# Mutating a nanobody against archaeal ribonuclease P protein component 1

A histidine on a β-strand, close to a glutamate and several aliphatic side chains, marked the site studied on archaeal ribonuclease P protein component 1, part of the enzyme that trims precursor tRNAs. All structures and changes in binding described here came from computation, not from experiment.

Target sequence: MDTQWRCAKMEVVRMPWLAKNLHVVESTDSTLLGLEGTVVNETRNMILVRTTKGDKMLSKSIIRFTIDDSEIIDGQGVQQRPENRIHMNWRMN

Starting nanobody: QVQLVESGGGLVQPGGSLRLSCAASGFDFDDITMNWVRQPPGKGLEWVSDIRSDGSKTTYADSVEGRFTIIRDNDKKMVYLQMTSLKTEDTAVYYCARGPSGPRYLQYFSRESYEGQGTQVTVSS

Co-folded model of the target and the binder:
């Protein structure tokens, strides 16, 4: 309930993320905290980021992250294919 | 297991210098933006500086710009804070932390971001 509603208040969820900079702010996998990289692909459940050591596949369900200094995105609330996420009818309260 | 170990603090006179160290292990340090944050006595956390994963960009709080330099050594998995021209207002426990650059995200740092015990810097005459 609250995860999708929190994401709906942010312009960033309506934008393409390709080629933008991603930072992990929180994760259930503590080794991912502070990870930074360039978004090179997005699927319904995953984001592929290019880091200095190579490409890493990140599960949306386990991260909270930013895109180019955005507000924090809860990955669980954005588990859509990018074309669906960008055009989704987000409710703004 | 993730570990961050800060060291190099101490008692110093105003105008003095110190170099803080942070040893990191248990994560892919070379992919991680690193920060220094501090907690003055009786106050909340204050962001000090950050450095991008490849060292290509550094940023500083206005209160420390020109006096502090953040440095990383990815081969040794170390972050440093070179502090000069120290002031009594710099007295704090200093922590290294993982996270996005800049003060905007300070309130979102988790305990895992600054898991070390910190290192005490005391600047007094």
């Amino acid at each position: 309930m609250d995860t999708q509603w929190r994401c709906a208040k942010m312009e960033v969820v309506r934008m393409p993320w390709l080629a933008k900079n991603l930072h992990v702010v929180e994760s259930t996998d503590s080794t991912l905290l502070g990870l930074e990289g360039t978004v090179v692909n997005e699927t319904r459940n995953m984001i592929l980021v290019r880091t200095t050591k190579g490409d890493k596949m990140l599960s949306k369900s386990i991260i909270r992250f930013t895109i180019d200094d955005s507000e924090i995105i809860d990955g669980q609330g954005v588990q859509q294919r990018p074309e669906n996420r960008i055009h989704m009818n987000w409710r703004m309260n | 297991q993730v570990q961050l170990v800060e060291s190099g603090g101490g008692l110093v006179q105003p105008g003095g210098s110190l170099r803080l160290s942070c040893a990191a292990s248990g994560f892919d340090f070379d992919d991680i933006t690193m920060n220094w944050v501090r907690q003055p006595p009786g106050k909340g956390l204050e962001w000090v500086s950050d450095i991008r994963s490849d060292g290509s960009k550094t940023t500083y709080a206005d209160s420390v710009e020109g006096r502090f330099t953040i440095i990383r050594d990815n081969d040794k998995k170390m972050v440093y804070l070179q502090m000069t021209s120290l002031k009594t207002e710099d007295t704090a426990v200093y922590y290294c932390a993982r996270g996005p650059s800049g003060p905007r995200y300070l309130q979102y740092f988790s305990r895992e971001s600054y898991e070390g015990q910190g290192t005490q810097v005391t600047v007094s005459s």

Residues were numbered sequentially along each chain, not by an antibody scheme. Every mutation was made in the binder, and each round was compared with the running best.

(1) Threonine 33 was mutated to asparagine and tyrosine 105 to phenylalanine. Thr33 had hydrogen-bonded to target His23, Glu36 and the Gly34 backbone, and Tyr105 to the backbone of target Asp69 and Ser70. The pair was predicted to weaken binding and was discarded. No reliable pose emerged, so neither mutation could be singled out.

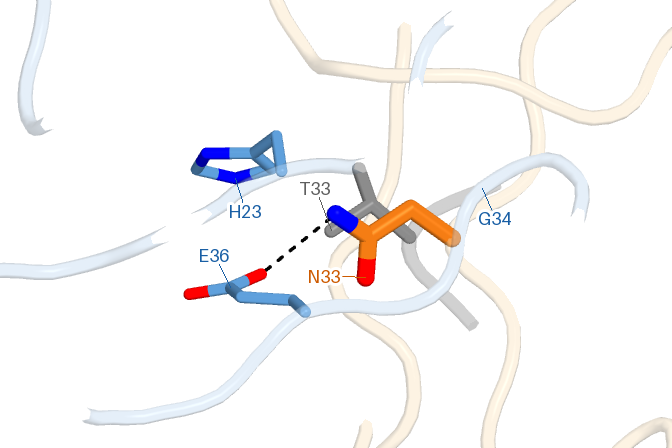
Threonine 33 to asparagine beside target His23, Gly34 and Glu36, with the old side chain gray, the new one orange and target residues blue. These views use one predicted model apiece and draw its polar contacts as dashes; the text follows the consensus of the predictions, so the two can differ.

(2) This round changed threonine 33 to serine, aspartate 54 to asparagine, arginine 98 to asparagine and glutamine 107 to glutamate. Thr33 had made the bonds just described, Arg98 had contacted target Ser30 and Leu33, and the others had been peripheral. Predicted affinity was much higher, and the variant became the running best. Ser33 lost the Glu36 bond but added a second to Gly34, while Asn98 bonded to the backbone of both Ser30 and Leu33. Short polar side chains may have suited this exposed backbone, although no mutation was isolated.

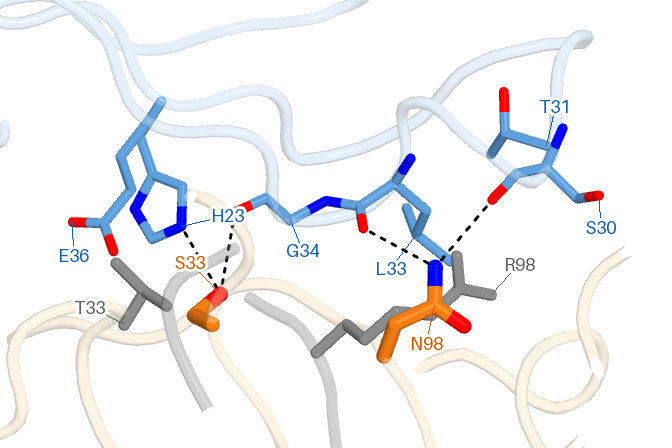
Threonine 33 to serine and arginine 98 to asparagine, near target His23, Ser30, Leu33 and Gly34.

(3) Asparagine 98 was changed to arginine, proline 100 to tyrosine, serine 101 to glycine and glutamate 112 to arginine. On the target, Asn98 had bonded to Ser30 and Leu33, Pro100 had rested against Val25 and Leu33, and Ser101 had bonded to His23; Glu112 had lacked a steady partner. The set was predicted to be deleterious and was dropped. Tyr100 reached target His23, Val25 and Thr66, but the bonds from position 98 to Leu33 and from 101 to His23 disappeared, perhaps outweighing that packing.

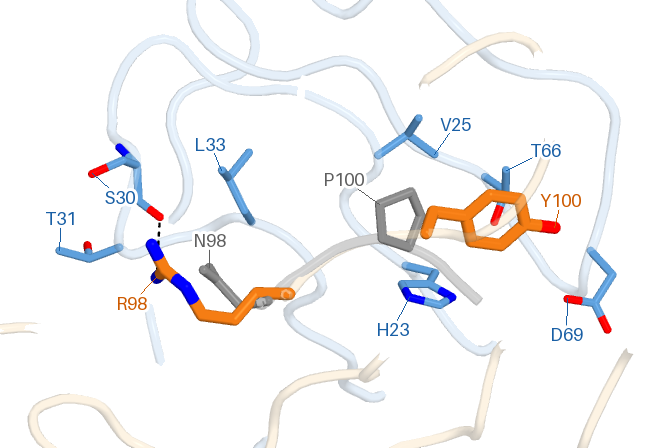
Proline 100 to tyrosine and asparagine 98 to arginine, near target His23, Val25, Ser30 and Thr66.

(4) Serine 101 was mutated to leucine and glutamate 107 to tryptophan. The Ser101 backbone had bonded to target His23, and Glu107 had grazed target Ile72. Predicted affinity was lower, so the running best stood. Leu101 lay against His23 and Trp107 skimmed target Glu26; exchanging a hydrogen bond for nonpolar contact may have been unfavorable.

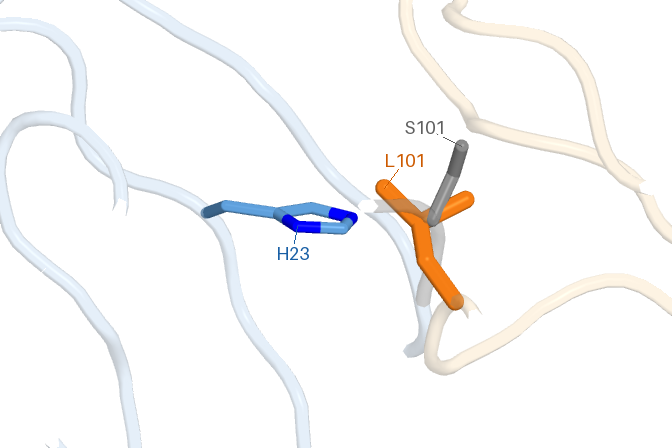
Serine 101 to leucine, beside target His23.

(5) The mutations were glutamate 107 to leucine and serine 113 to alanine. Only Glu107 had reached the target, marginally, at Ile72. Together they were predicted to stabilize the complex and were carried forward. Neither new residue made a lasting target contact, leaving the gain unexplained.

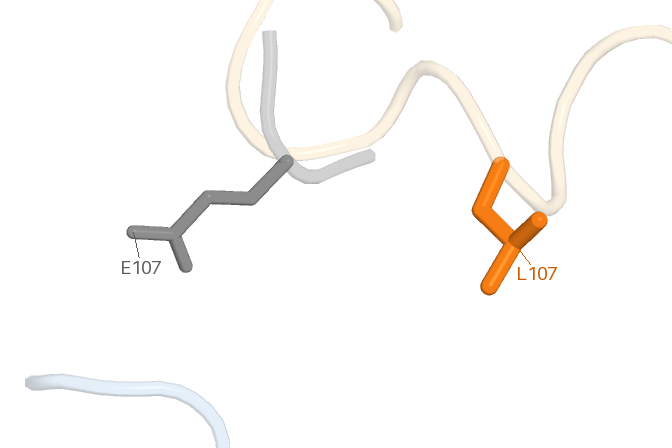
Glutamate 107 to leucine, with the old binder superimposed on the new pose.

(6) Isoleucine 32 was changed to histidine and serine 33 to arginine. Ile32 had lain against target Gly34 and Leu35, and Ser33 had bonded to target His23 and Gly34. The pair was predicted to destabilize the complex greatly and was rejected. His32 added backbone bonds and Arg33 formed salt bridges with target Glu36 and Asp69, but binder Arg52 lost contacts with His23 and Glu36. The two arginines probably competed for one patch.

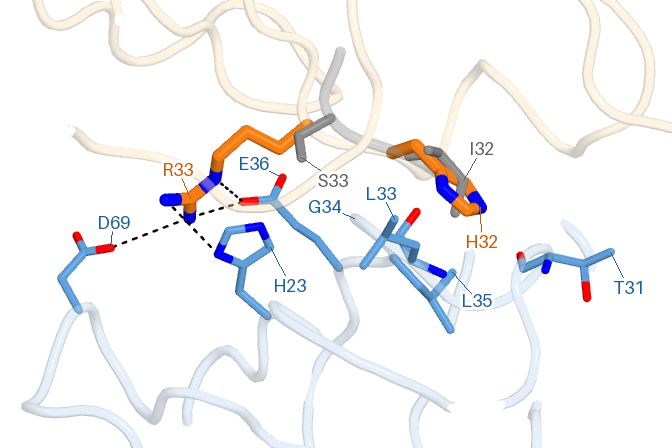
Isoleucine 32 to histidine and serine 33 to arginine, near target His23, Gly34, Glu36 and Asp69.

(7) Arginine 104, which had hydrogen-bonded to the backbone of target Ser70, was mutated to serine. Binding was predicted to weaken, and arginine was retained. Serine, presumably too short, found no steady partner, and packing was also lost between binder Pro100 and target His23 and between binder Tyr105 and target Ile72.

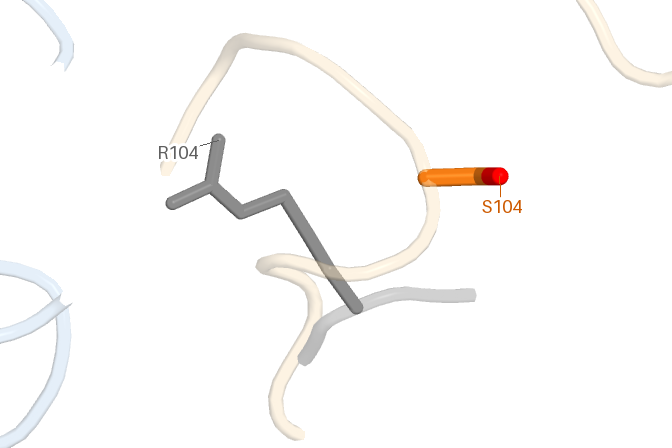
Arginine 104 to serine, with the old binder superimposed on the new pose.

(8) This round combined aspartate 31 to glutamine, serine 33 to tyrosine, glycine 99 to asparagine and tyrosine 105 to methionine. On the target, Asp31 had bonded to Glu36 and Thr52 and Ser33 to His23 and Gly34; Gly99 had brushed Leu33 and Gly34, and Tyr105 had covered Val25 and Ile72. The combination was predicted to be strongly deleterious and was set aside. It could not be placed reliably, so crowding by Tyr33 remained a conjecture.

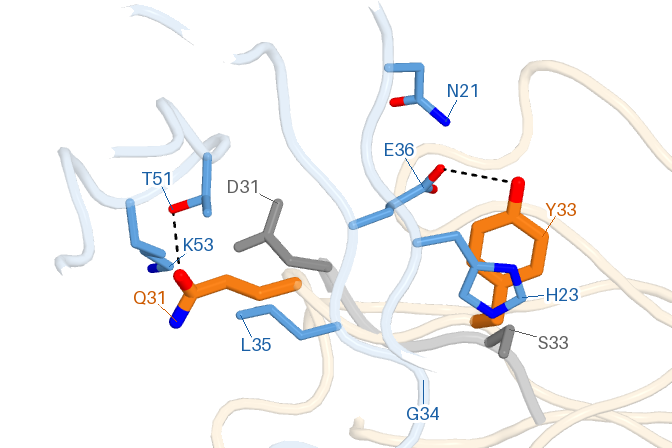
Aspartate 31 to glutamine and serine 33 to tyrosine, near target His23, Gly34, Glu36 and Thr51.

(9) Arginine 52 was mutated to serine, lysine 57 to glycine, asparagine 98 to glycine and arginine 104 to proline. Arg52 had formed salt bridges with target Glu36 and Asp69, Lys57 another with Asp69, and the other two had bonded to target backbone. Predicted affinity was far lower, and the running best was unchanged. The pose was uncertain, plausibly because so many polar anchors were removed at once.

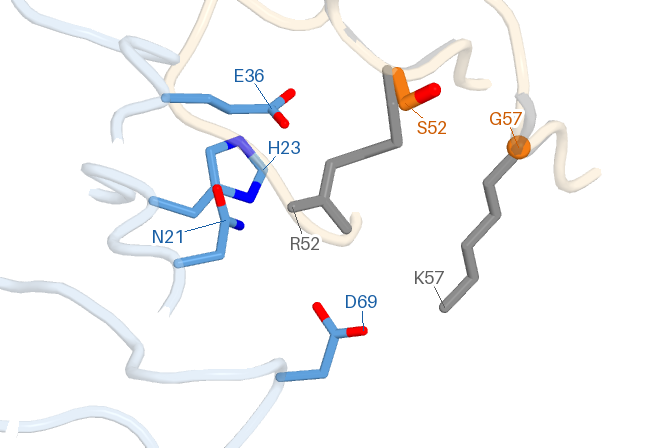
Arginine 52 to serine and lysine 57 to glycine, overlaid on the earlier pose near target His23, Glu36 and Asp69.

(10) Tyrosine 108, which had leaned against target Glu26, was changed to arginine. The mutation was predicted to be beneficial and entered the running best. Arg108 only grazed Glu26, so direct contacts did not explain the gain, though longer-range charge attraction may have contributed.

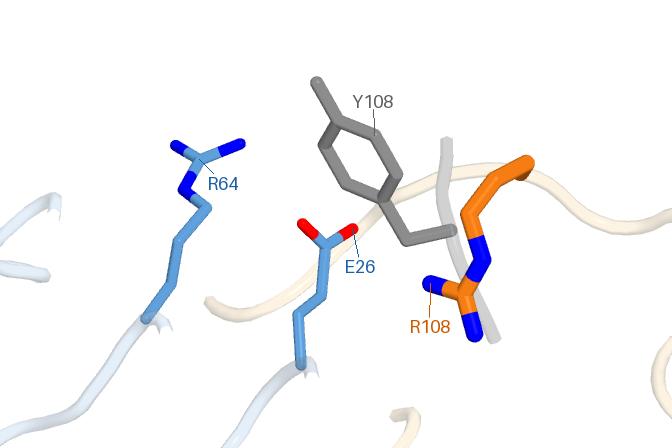
Tyrosine 108 to arginine, near target Glu26 and Arg64.

(11) The mutations were phenylalanine 27 to tyrosine, aspartate 31 to glutamate, serine 33 to isoleucine and proline 100 to isoleucine. The target partners had been Thr31 for Phe27; Glu36, Thr51 and Thr52 for Asp31; His23 and Gly34 for Ser33; and His23 and Val25 for Pro100. Binding was predicted to weaken sharply, and none was kept. No dependable pose was obtained; every replacement was larger and may have crowded the interface.

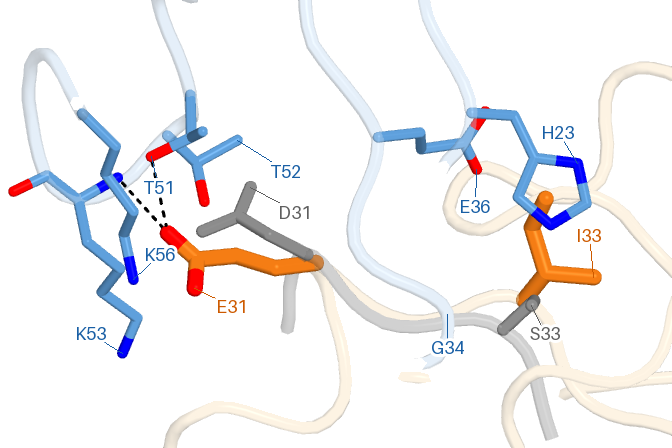
Aspartate 31 to glutamate and serine 33 to isoleucine, near target His23, Gly34, Glu36 and Thr52.

(12) Serine 33 was returned to threonine, asparagine 98 to arginine and arginine 108 to tyrosine, and alanine 113 was mutated to aspartate. Ser33 and Asn98 had bonded to target backbone, whereas the others had made little or no contact. The set was predicted to be highly deleterious and was discarded. Its pose was unresolved, but reversing mutations from earlier favorable rounds probably contributed.

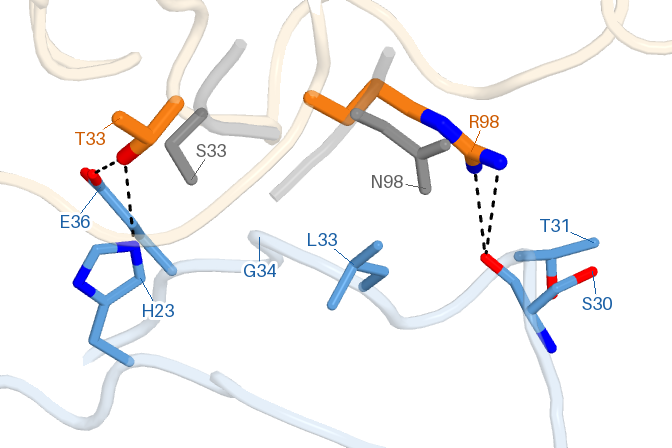
Serine 33 to threonine and asparagine 98 to arginine, near target His23, Ser30, Leu33 and Gly34.

(13) Aspartate 31, which had sat against target Thr51 and hydrogen-bonded to Thr52, was mutated to tyrosine. This was predicted to destabilize the complex, and aspartate stayed. Tyr31 kept the backbone pairing with target Glu36 and touched target Leu35, Thr51 and Lys53, which apparently did not compensate for the lost Thr52 bonds.

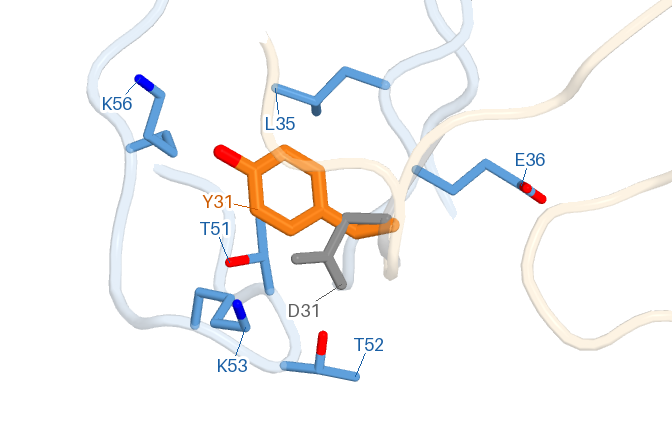
Aspartate 31 to tyrosine, near target Leu35, Thr51, Thr52 and Lys53.

(14) Phenylalanine 27 was changed to glycine and arginine 52 to lysine. Phe27 had covered target Thr31, and Arg52 had engaged target His23, Glu36 and Asp69. The variant had lower predicted affinity and was dropped. Lys52 preserved the salt bridges but not the His23 hydrogen bond, and Gly27 lost Thr31; either loss could have been responsible.

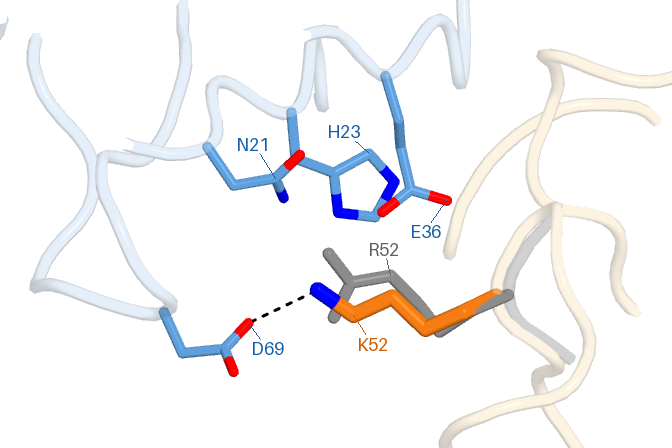
Arginine 52 to lysine, near target His23, Glu36 and Asp69.

(15) This round took asparagine 98 to arginine, leucine 107 to glutamate, arginine 108 to tyrosine and phenylalanine 109 to leucine. Asn98 had bonded to target Ser30 and Leu33, while the rest had at most brushed target Glu26. A large destabilization of the complex was predicted, and the running best stood. As in round 3, Arg98 lacked the Leu33 hydrogen bond, and binder Val2 and Phe27 left target Thr31. The recurrence implicated Arg98 without isolating it.

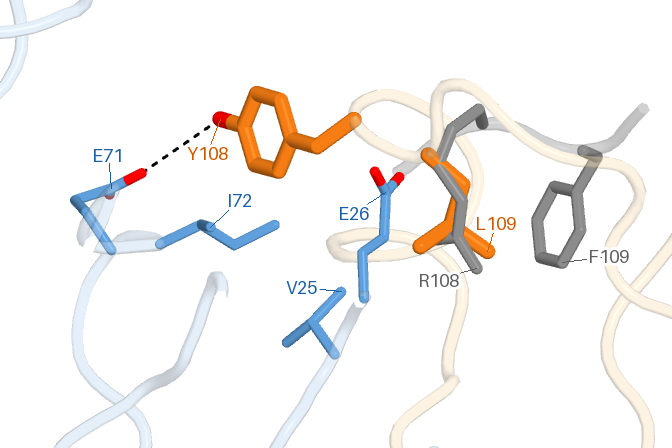
Arginine 108 to tyrosine and phenylalanine 109 to leucine, near target Val25, Glu26 and Ile72, with the old binder superimposed on the new pose.

(16) Aspartate 31, the hydrogen-bonding partner of target Thr52, was mutated to glutamine. The change was predicted to weaken binding and was not adopted. Gln31 bonded to target Thr51 instead, and binder Asp28 lost its packing against target Lys53, suggesting that this loop preferred a short carboxylate.

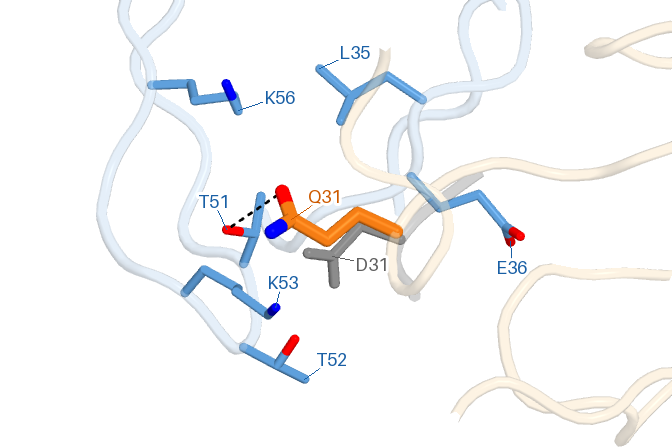
Aspartate 31 to glutamine, near target Glu36, Thr51, Thr52 and Lys53.

The best design overall was that of round 10, which carried Ser33, Asn54, Asn98, Leu107, Arg108 and Ala113. Its interface was modelled with confidence, and its predicted affinity was far higher than that of the starting nanobody.

Final sequence: QVQLVESGGGLVQPGGSLRLSCAASGFDFDDISMNWVRQPPGKGLEWVSDIRSNGSKTTYADSVEGRFTIIRDNDKKMVYLQMTSLKTEDTAVYYCANGPSGPRYLLRFSREAYEGQGTQVTVSS

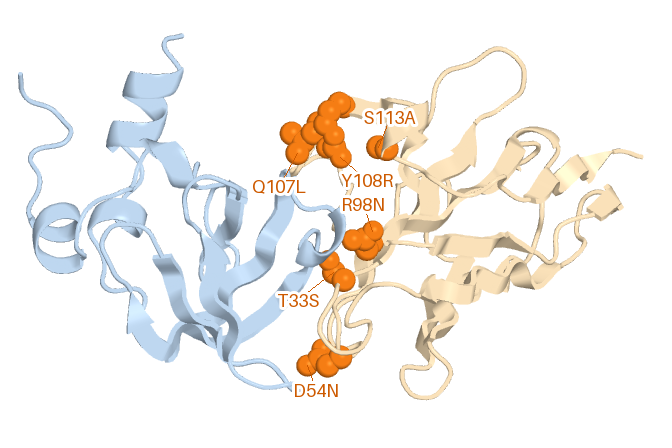
The final complex, with the target pale blue, the binder pale orange and the side chains that differ from the start as orange spheres.

Overall, the predictions favored short polar side chains where the binder met target backbone: Asp31 at target Glu36 and Thr52, Ser33 at target Gly34 and His23, and Asn98 at target Ser30 and Leu33. They also favored long basic residues, with Arg52 spanning target His23, Glu36 and Asp69, Lys57 pairing with Asp69, Arg104 reaching target Ser70 and Arg108 lying near target Glu26. Binder Phe27, Ile32, Pro100 and Tyr105 supplied nonpolar packing. The predictions disfavored variants with larger residues at binder positions 31, 33 or 98, or with shortened basic anchors, although only positions 31, 104 and 108 were tested alone.